# Substitutions in a minibinder against thioredoxin

The target was thioredoxin from Eleusine coracana subsp. coracana.

Target sequence: MLRISFRASVMAAGIADEKKPAVFYYTAVWCGPCRAIAPVISKLSDMYPSIPVYKVDIDMDGLGSKLGPLKIFSVPTFHFYHKGEKASEVVGADVKKLEAAMENLHK

Starting binder sequence: MDPFEELERILGPETFRLFIRLLRRAGLSEEEMREVARVILRILRAGHGDQAEFYRRLFRRYRNSPEEFREFVQELLKRQ

Computed backbone of the complex, before any changes:
């Protein structure tokens, strides 16, 4: 299930103690590739309902100062968390890498 | 090619001037500024679409916050 949360950017820094996997999807409304990949993300979220996908708009108030510390240098960017730590990332709208990262995180 | 010339061509002269002003206010030397420009150019060349718009908006967001921009640049350079 795709979850949209304004709190996801704040939660990313505090996720270290979570036992469940999670995906943070950094996007912007003006990002064409982000719009193009949205159906794939929705499909993957439905395919893996135990893995929340948090959609984070980088233009949200307060997030601008966090882009560096969060290591977000382009959009779309996907951060995959396992056992409270960032296990991997996918930069860009790369469907094959997204599918592989979700499958690897699930197992 | 000079990374400043290439970056100005992609982002436009107004955005490029803002980039340079931000880096100077953040305390970077001219050589450090060229290094940052080279890293950003690699991202722009590797990107699929809207990375130029990402950086145009980023520089505008930080236009009055050089300390925060310095932090972003430090993290950007570490990715290398």
């Amino acid at each position: 299930m795709l979850r949209i949360s304004f709190r996801a950017s704040v939660m990313a820094a505090g996720i270290a103690d979570e036992k469940k996997p999670a995906v943070f999807y950094y996007t912007a409304v003006w990002c064409g590739p982000c719009r193009a990949i949205a159906p794939v993300i929705s499909k993957l979220s439905d395919m893996y309902p135990s893995i929340p996908v948090y959609k984070v708009d980088i233009d949200m108030d307060g997030l601008g100062s966090k882009l560096g510390p969060l290591k977000i240098f382009s959009v779309p960017t996907f951060h995959f968390y396992h056992k409270g730590e960032k296990a991997s990332e996918v930069v860009g709208a790369d469907v094959k890498k997204l599918e592989a990262a979700m499958e690897n995180l699930h197992k | 090619m000079d990374p400043f010339e290439e970056l100005e061509r992609i982002l436009g002269p107004e955005t490029f001037r803002l980039f340079i002003r931000l880096l100077r206010r953040a305390g970077l030397s001219e050589e450090e500024m060229r290094e940052v420009a080279r890293v950003i150019l690699r991202i722009l060349r590797a990107g699929h679409g809207d990375q130029a718009e990402f950086y145009r908006r980023l520089f505008r967001r930080y236009r009055n916050s050089p300390e925060e921009f310095r932090e972003f640049v430090q993290e950007l350079l570490k990715r290398q």

Nothing here rests on measurement: structures and effects on binding alike were predicted by computation.

## Contacts near target D59, P33 and K71

Trial 1 introduced R61E and E68L into the starting design, which served as the first reference, and predicted affinity decreased. Binder R61, in helix 4, had formed a salt bridge with target D59 and rested against G64. Glutamate lost the bridge and only grazed G64, while binder position 68, in helix 5, remained at the fringe of target S65. Placing an acid near D59 was a plausible cause, although the two substitutions were not tested separately.

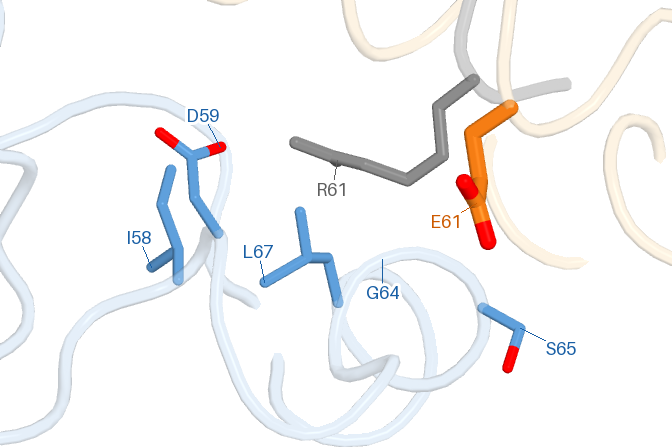
R61E is shown near target D59, G64 and S65, with the old side chain in gray, the new one in orange and target residues in blue. In every panel, a dashed line is a polar contact in that particular model; the text follows the consensus of the predictions, so the two can differ.

In trial 2, E8R and D50A increased predicted affinity, and the variant became the reference. Binder position 8, in helix 1, had no stable contact with the target in either form. D50, in helix 4, had touched target W30, C31 and P33 and hydrogen-bonded to the G32 backbone; alanine retained only the contacts with C31 and P33. A small neutral residue may have avoided the cost of stripping water from a charge beside this largely nonpolar patch, but a contribution from E8R could not be excluded.

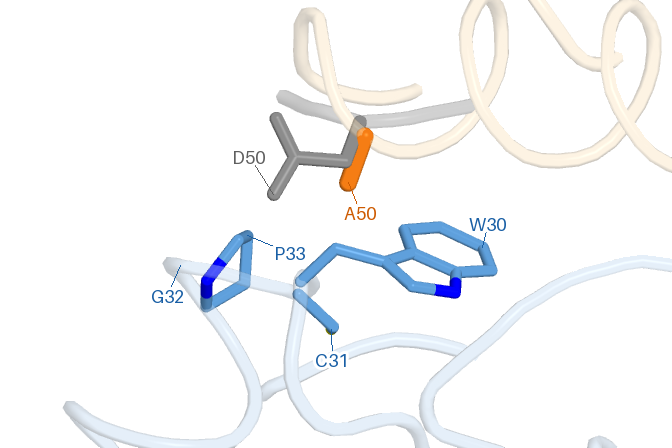
D50A is shown with target W30, C31, G32 and P33.

Trial 3 tested E75A in helix 5. Predicted affinity was essentially unchanged, and the reference was retained. Alanine gave up the salt bridge with target K71 but still lay against G68 and F73. The bridge therefore appeared to add little, as is common for charge pairs that compete with water.

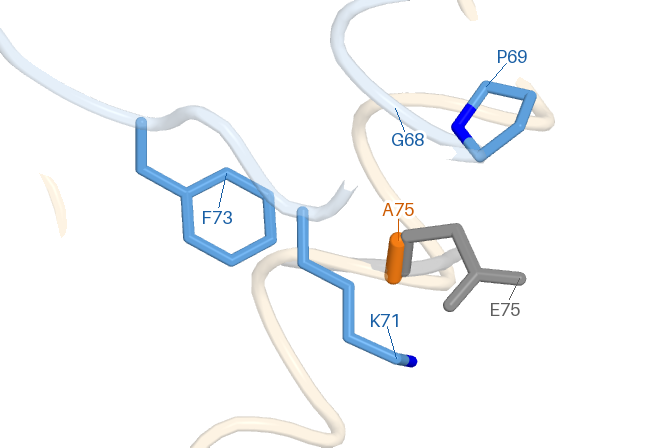
E75A is shown beside target G68, P69, K71 and F73.

## Helix 4 opposite target W30, F73 and G64

With F54T and Y55L in trial 4, predicted affinity was much lower, and the pair was discarded. Binder F54 had nestled among target W30, I58, F73, S74 and V75, and binder Y55 had hydrogen-bonded to the F73 backbone. The variant could not be placed reliably on the target, so its contacts were unknown. Threonine offers far less nonpolar surface than phenylalanine, and leucine lacks the tyrosine hydroxyl; either loss could have mattered.

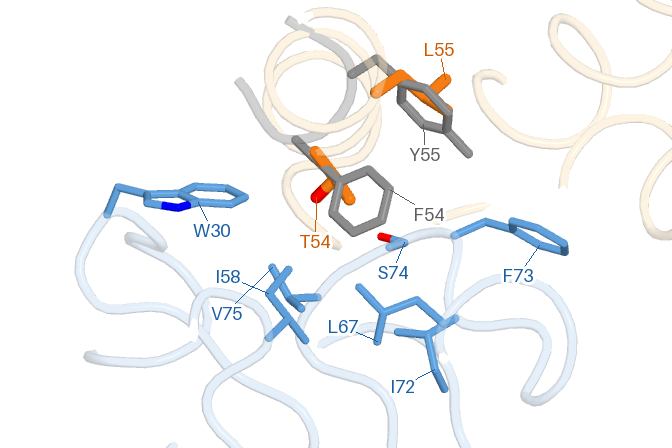
F54T and Y55L are shown with target residues including W30, I58, F73 and V75.

Trial 5 combined R57W with Y62Q, and predicted affinity decreased sharply. In the reference, which was kept, binder R57 lay against target W30 and binder Y62 made a hydrogen bond to the backbone of target G64. No dependable binding arrangement emerged for the variant. Glutamine may have been too short to replace the tyrosine, or tryptophan too bulky beside W30.

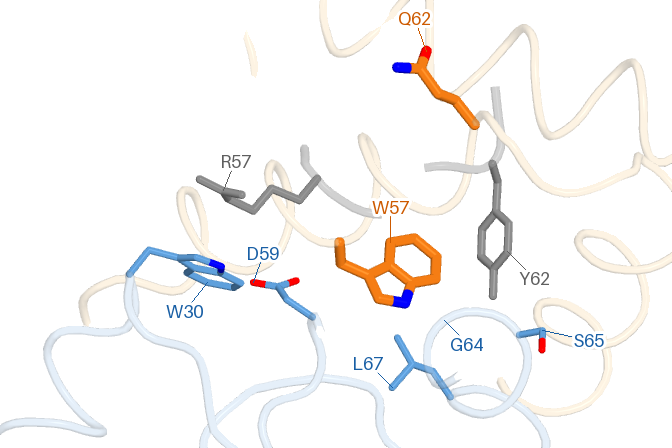
R57W and Y62Q are overlaid on the earlier design's pose, near target W30, D59 and G64.

R57I alone, in trial 6, gave a much lower predicted affinity and was not adopted. Isoleucine still touched target W30, and binder E71 regained a contact with target P69, so the contacts themselves did not explain the decrease. One possibility was that the long arginine, whose flat, charged tip interacts well with aromatic rings, suited W30 in a way that a short, branched side chain could not.

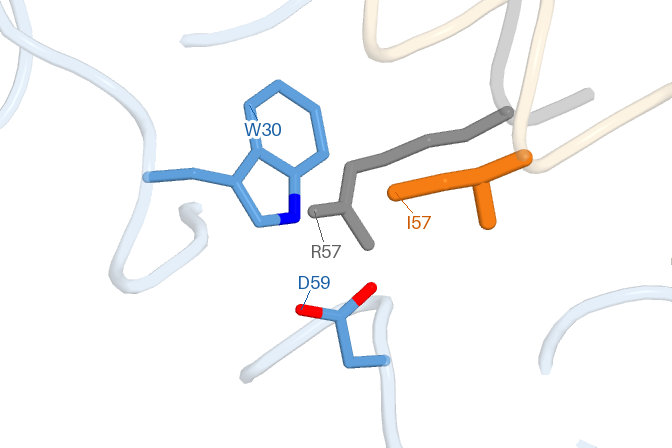
R57I is shown next to target W30 and D59.

## The target loop from K71 to V75

Trial 7 made the substitution R79S near the end of helix 5. Predicted affinity increased, and the variant became the reference. Serine touched target F73, as arginine had, and binder E71 came back into contact with target P69. That contact had also returned in trial 6, making it an unlikely explanation by itself. Removing a long, charged side chain may instead have eased the fit around F73.

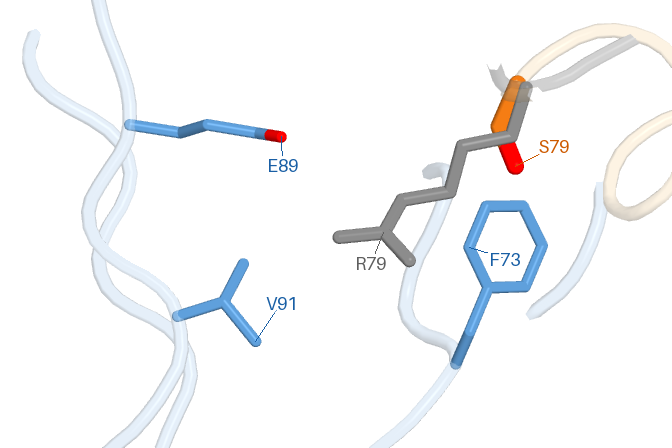
R79S is shown with target F73, E89 and V91.

Y55M and E75T followed in trial 8, where predicted affinity decreased greatly; neither was kept. The modelled complex was too uncertain for contacts to be assigned. Methionine has no hydroxyl to reproduce the hydrogen bond from binder Y55 to the target F73 backbone, and threonine cannot form a salt bridge with target K71. Since that bridge had been dispensable in trial 3, Y55M was the stronger suspect, although threonine's poor fit to helices could also have contributed.

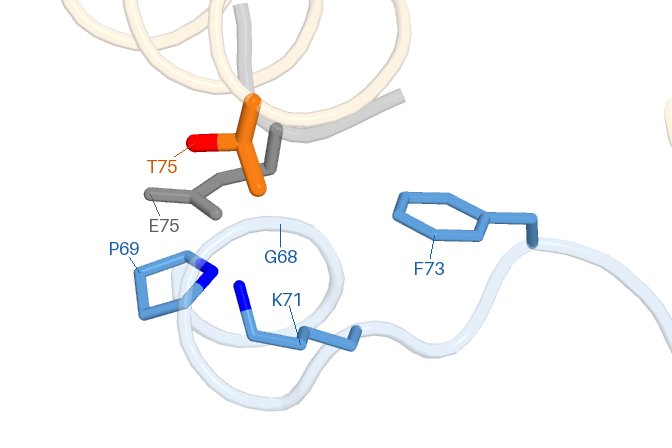
E75T is overlaid on the earlier design's pose, beside target G68, P69, K71 and F73.

In trial 9, Q51M and E71I lowered predicted affinity, leaving the reference in place. Methionine at binder position 51, in helix 4, stayed against target S74 but lost the hydrogen bond to the V75 backbone. Isoleucine at position 71, in helix 5, preserved the contact with target P69. Elsewhere, binder H48 and A50 lost contact with target P33, and A50 met W30. The missing hydrogen bond offered a reasonable explanation, though the pairing left it unproven.

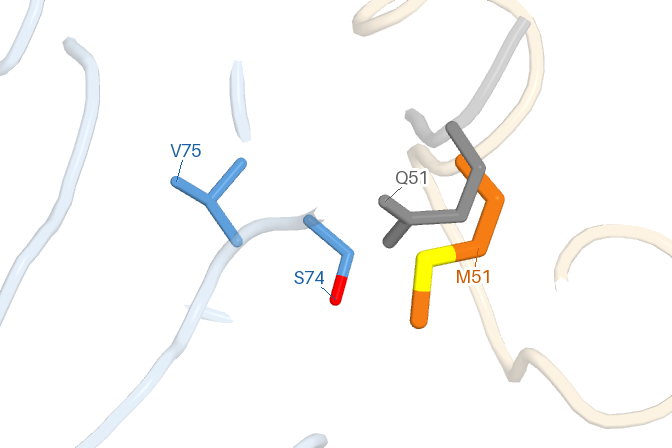
Q51M is shown beside target S74 and V75.

## The rim of the interface and its surroundings

Trial 10 paired L44I in helix 3 with G49E in helix 4, and predicted affinity was higher. Both were carried into the new reference. Neither position engaged the target consistently before or after, and contacts of binder H48 with target P33 and binder A50 with target C31 disappeared. The contacts thus did not account for the gain. An effect on the binder's own fold was possible, since glutamate favors a helix more than glycine does.

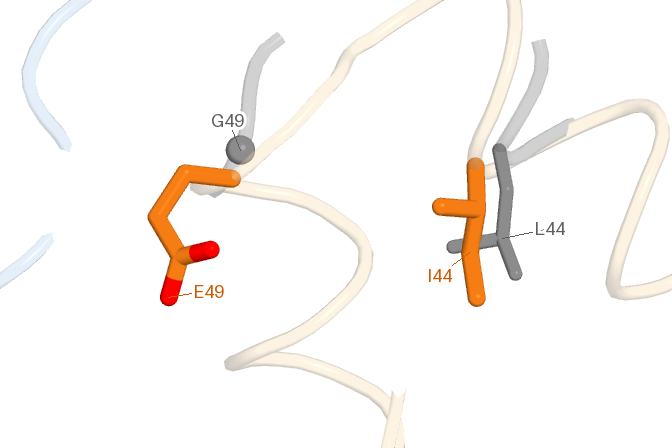
L44I and G49E are shown, with no target residue near enough to be drawn.

After E53W and E71A in trial 11, predicted affinity was lower, and the variant was set aside. Tryptophan at binder position 53, in helix 4, touched target W30 just as glutamate had, reaching no new partner despite its size. Alanine at position 71 no longer held the contact with target P69. That contact had also vanished in trial 2, when predicted affinity increased, so its loss was not clearly the cause.

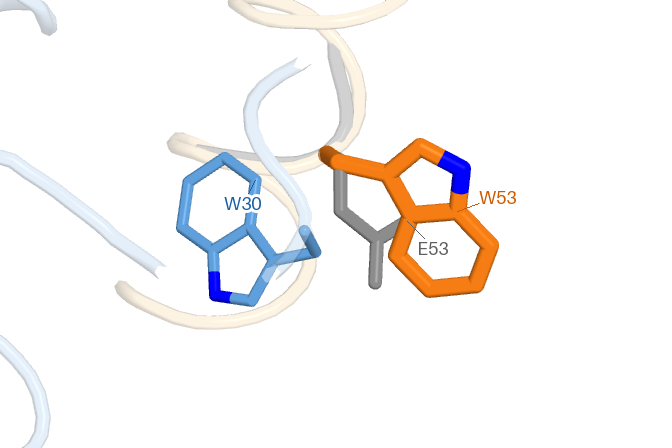
E53W is shown against target W30.

Trial 12 introduced E5A in helix 1 and K78E in helix 5, with no appreciable change in predicted affinity. Neither binder position made a lasting contact with the target in either form, consistent with the tolerance of these charge changes. The reference stayed the same.

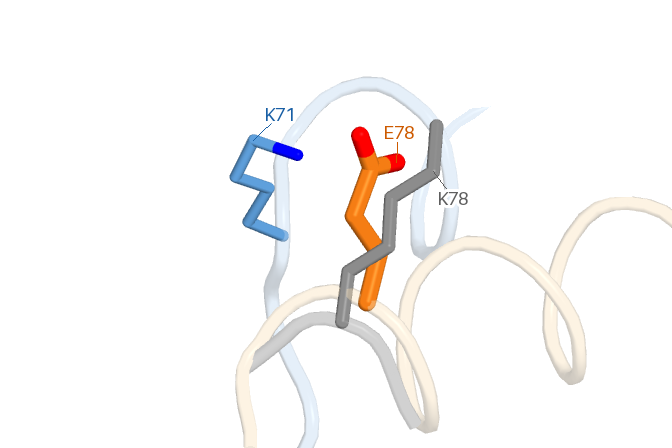
K78E is shown with target K71.

Trial 13 applied E75A to the updated reference, and predicted affinity remained about level. As in trial 3, the salt bridge with target K71 was lost while contacts with G68 and F73 persisted. The bridge thus seemed dispensable in both backgrounds, but the substitution was not carried forward.

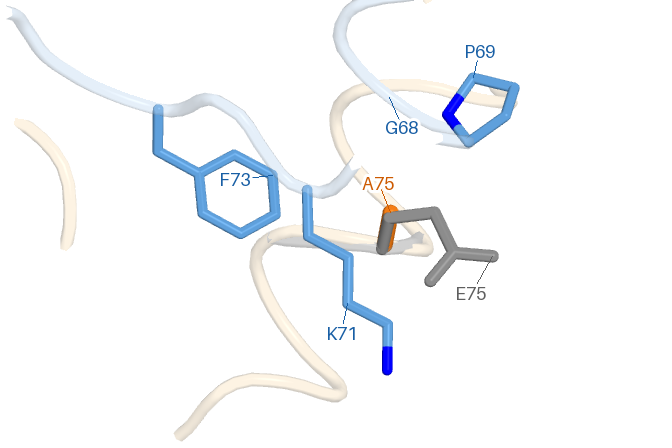
E75A is shown among target G68, P69, K71 and F73.

## The pocket between target W30 and V75

In trial 14, F54I in helix 4 decreased predicted affinity steeply and was rejected. Isoleucine maintained contact with target W30, S74 and V75 but did not reach I58 or F73. Smaller shifts occurred around target P33 and P69. This single substitution suggested that hydrophobicity alone was insufficient at binder position 54, and that the length and flat face of the ring were needed to fill the pocket.

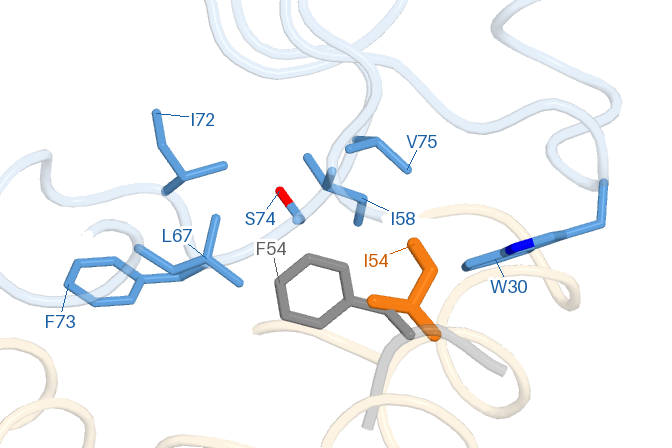
F54I is shown with target residues including W30, I58, F73, S74 and V75.

Trial 15 placed Q51F and E53K in helix 4; predicted affinity was far lower, and the reference was unchanged. Binder F51 touched target S74 and V75 but lacked the hydrogen bond to the V75 backbone, echoing trial 9. Binder K53 remained against target W30, with the charge at that position reversed. Nonpolar contact apparently did not replace the glutamine's bond, although the lysine may have shared responsibility.

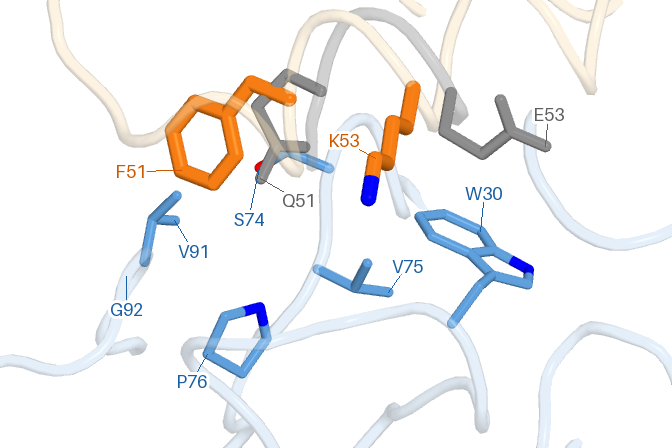
Q51F and E53K are shown near target residues including W30, S74, V75 and P76.

F54E and Y62G, tested together in trial 16, produced a large decrease in predicted affinity and were dropped. No trustworthy placement on the target was obtained. Glutamate would have brought a charge into the nonpolar pocket occupied by binder F54. Glycine removed the side chain that had touched and hydrogen-bonded to target G64, and may also have loosened helix 4.

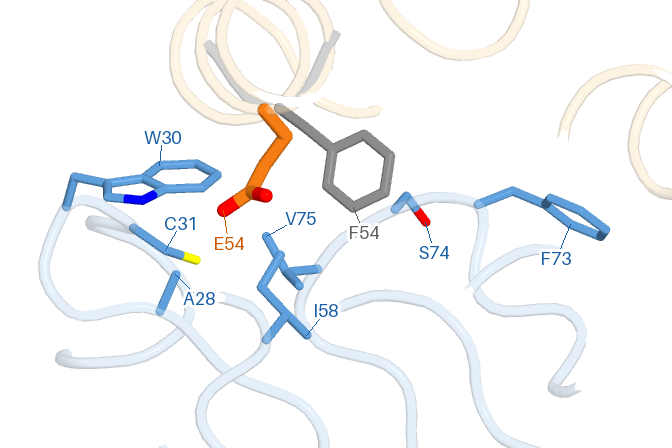
F54E is overlaid on the earlier design's pose, among target residues including W30, I58, F73 and V75.

Trial 17 combined I43P in helix 3 with F54Y. Predicted affinity was much lower, so the reference stood. Binder I43 had brushed target F73 and S74, whereas proline made no persistent contact. Tyrosine kept most of the pocket contacts and added a hydrogen bond to the target I72 backbone, but lost V75. The hydrogen bond from binder Q51 also moved from the backbone of target V75 to that of F73. The added hydroxyl may have shifted the fit, or proline may have disrupted helix 3.

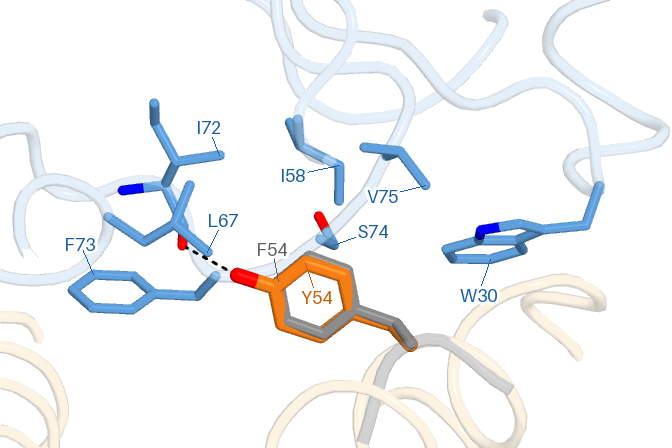
F54Y is shown with target residues including W30, I58, I72, F73 and V75.

## The interface as a whole

The best design was the reference established in trial 10, carrying E8R, L44I, G49E, D50A and R79S. Its predicted affinity was much higher than that of the starting design, and its interface was modelled with confidence.

Final binder sequence: MDPFEELRRILGPETFRLFIRLLRRAGLSEEEMREVARVILRIIRAGHEAQAEFYRRLFRRYRNSPEEFREFVQELLKSQ

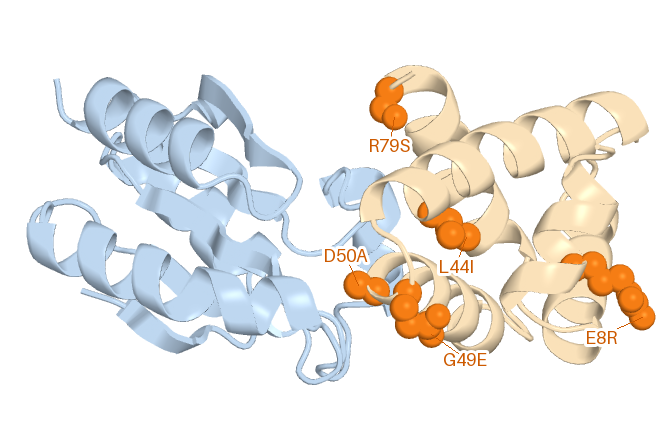
The final complex is shown with the target in pale blue, the binder in pale orange and the side chains that differ from the start as orange spheres.

The predictions favored an interface carried by binder helices 4 and 5, with phenylalanine at position 54 filling the pocket formed by target W30, I58, F73, S74 and V75, and arginine at position 57 against W30. Single substitutions supported both preferences. Paired substitutions suggested keeping binder Q51, Y55 and Y62, which hydrogen-bonded to the backbones of target V75, F73 and G64, respectively, and a positive charge at position 61 opposite target D59. Binder F72 and L76 supplied nonpolar contact with target F73 but were never varied.

At the edges, the predictions favored small neutral side chains: serine at binder position 79 and, less certainly, alanine at 50. Position 75 accepted either glutamate or alanine. They disfavored isoleucine at 54 or 57, as well as variants that removed the side chains bonding to the target backbone, replaced the glutamates at 53 or 71, put an acid at 54 or 61, or introduced proline at 43 together with tyrosine at 54.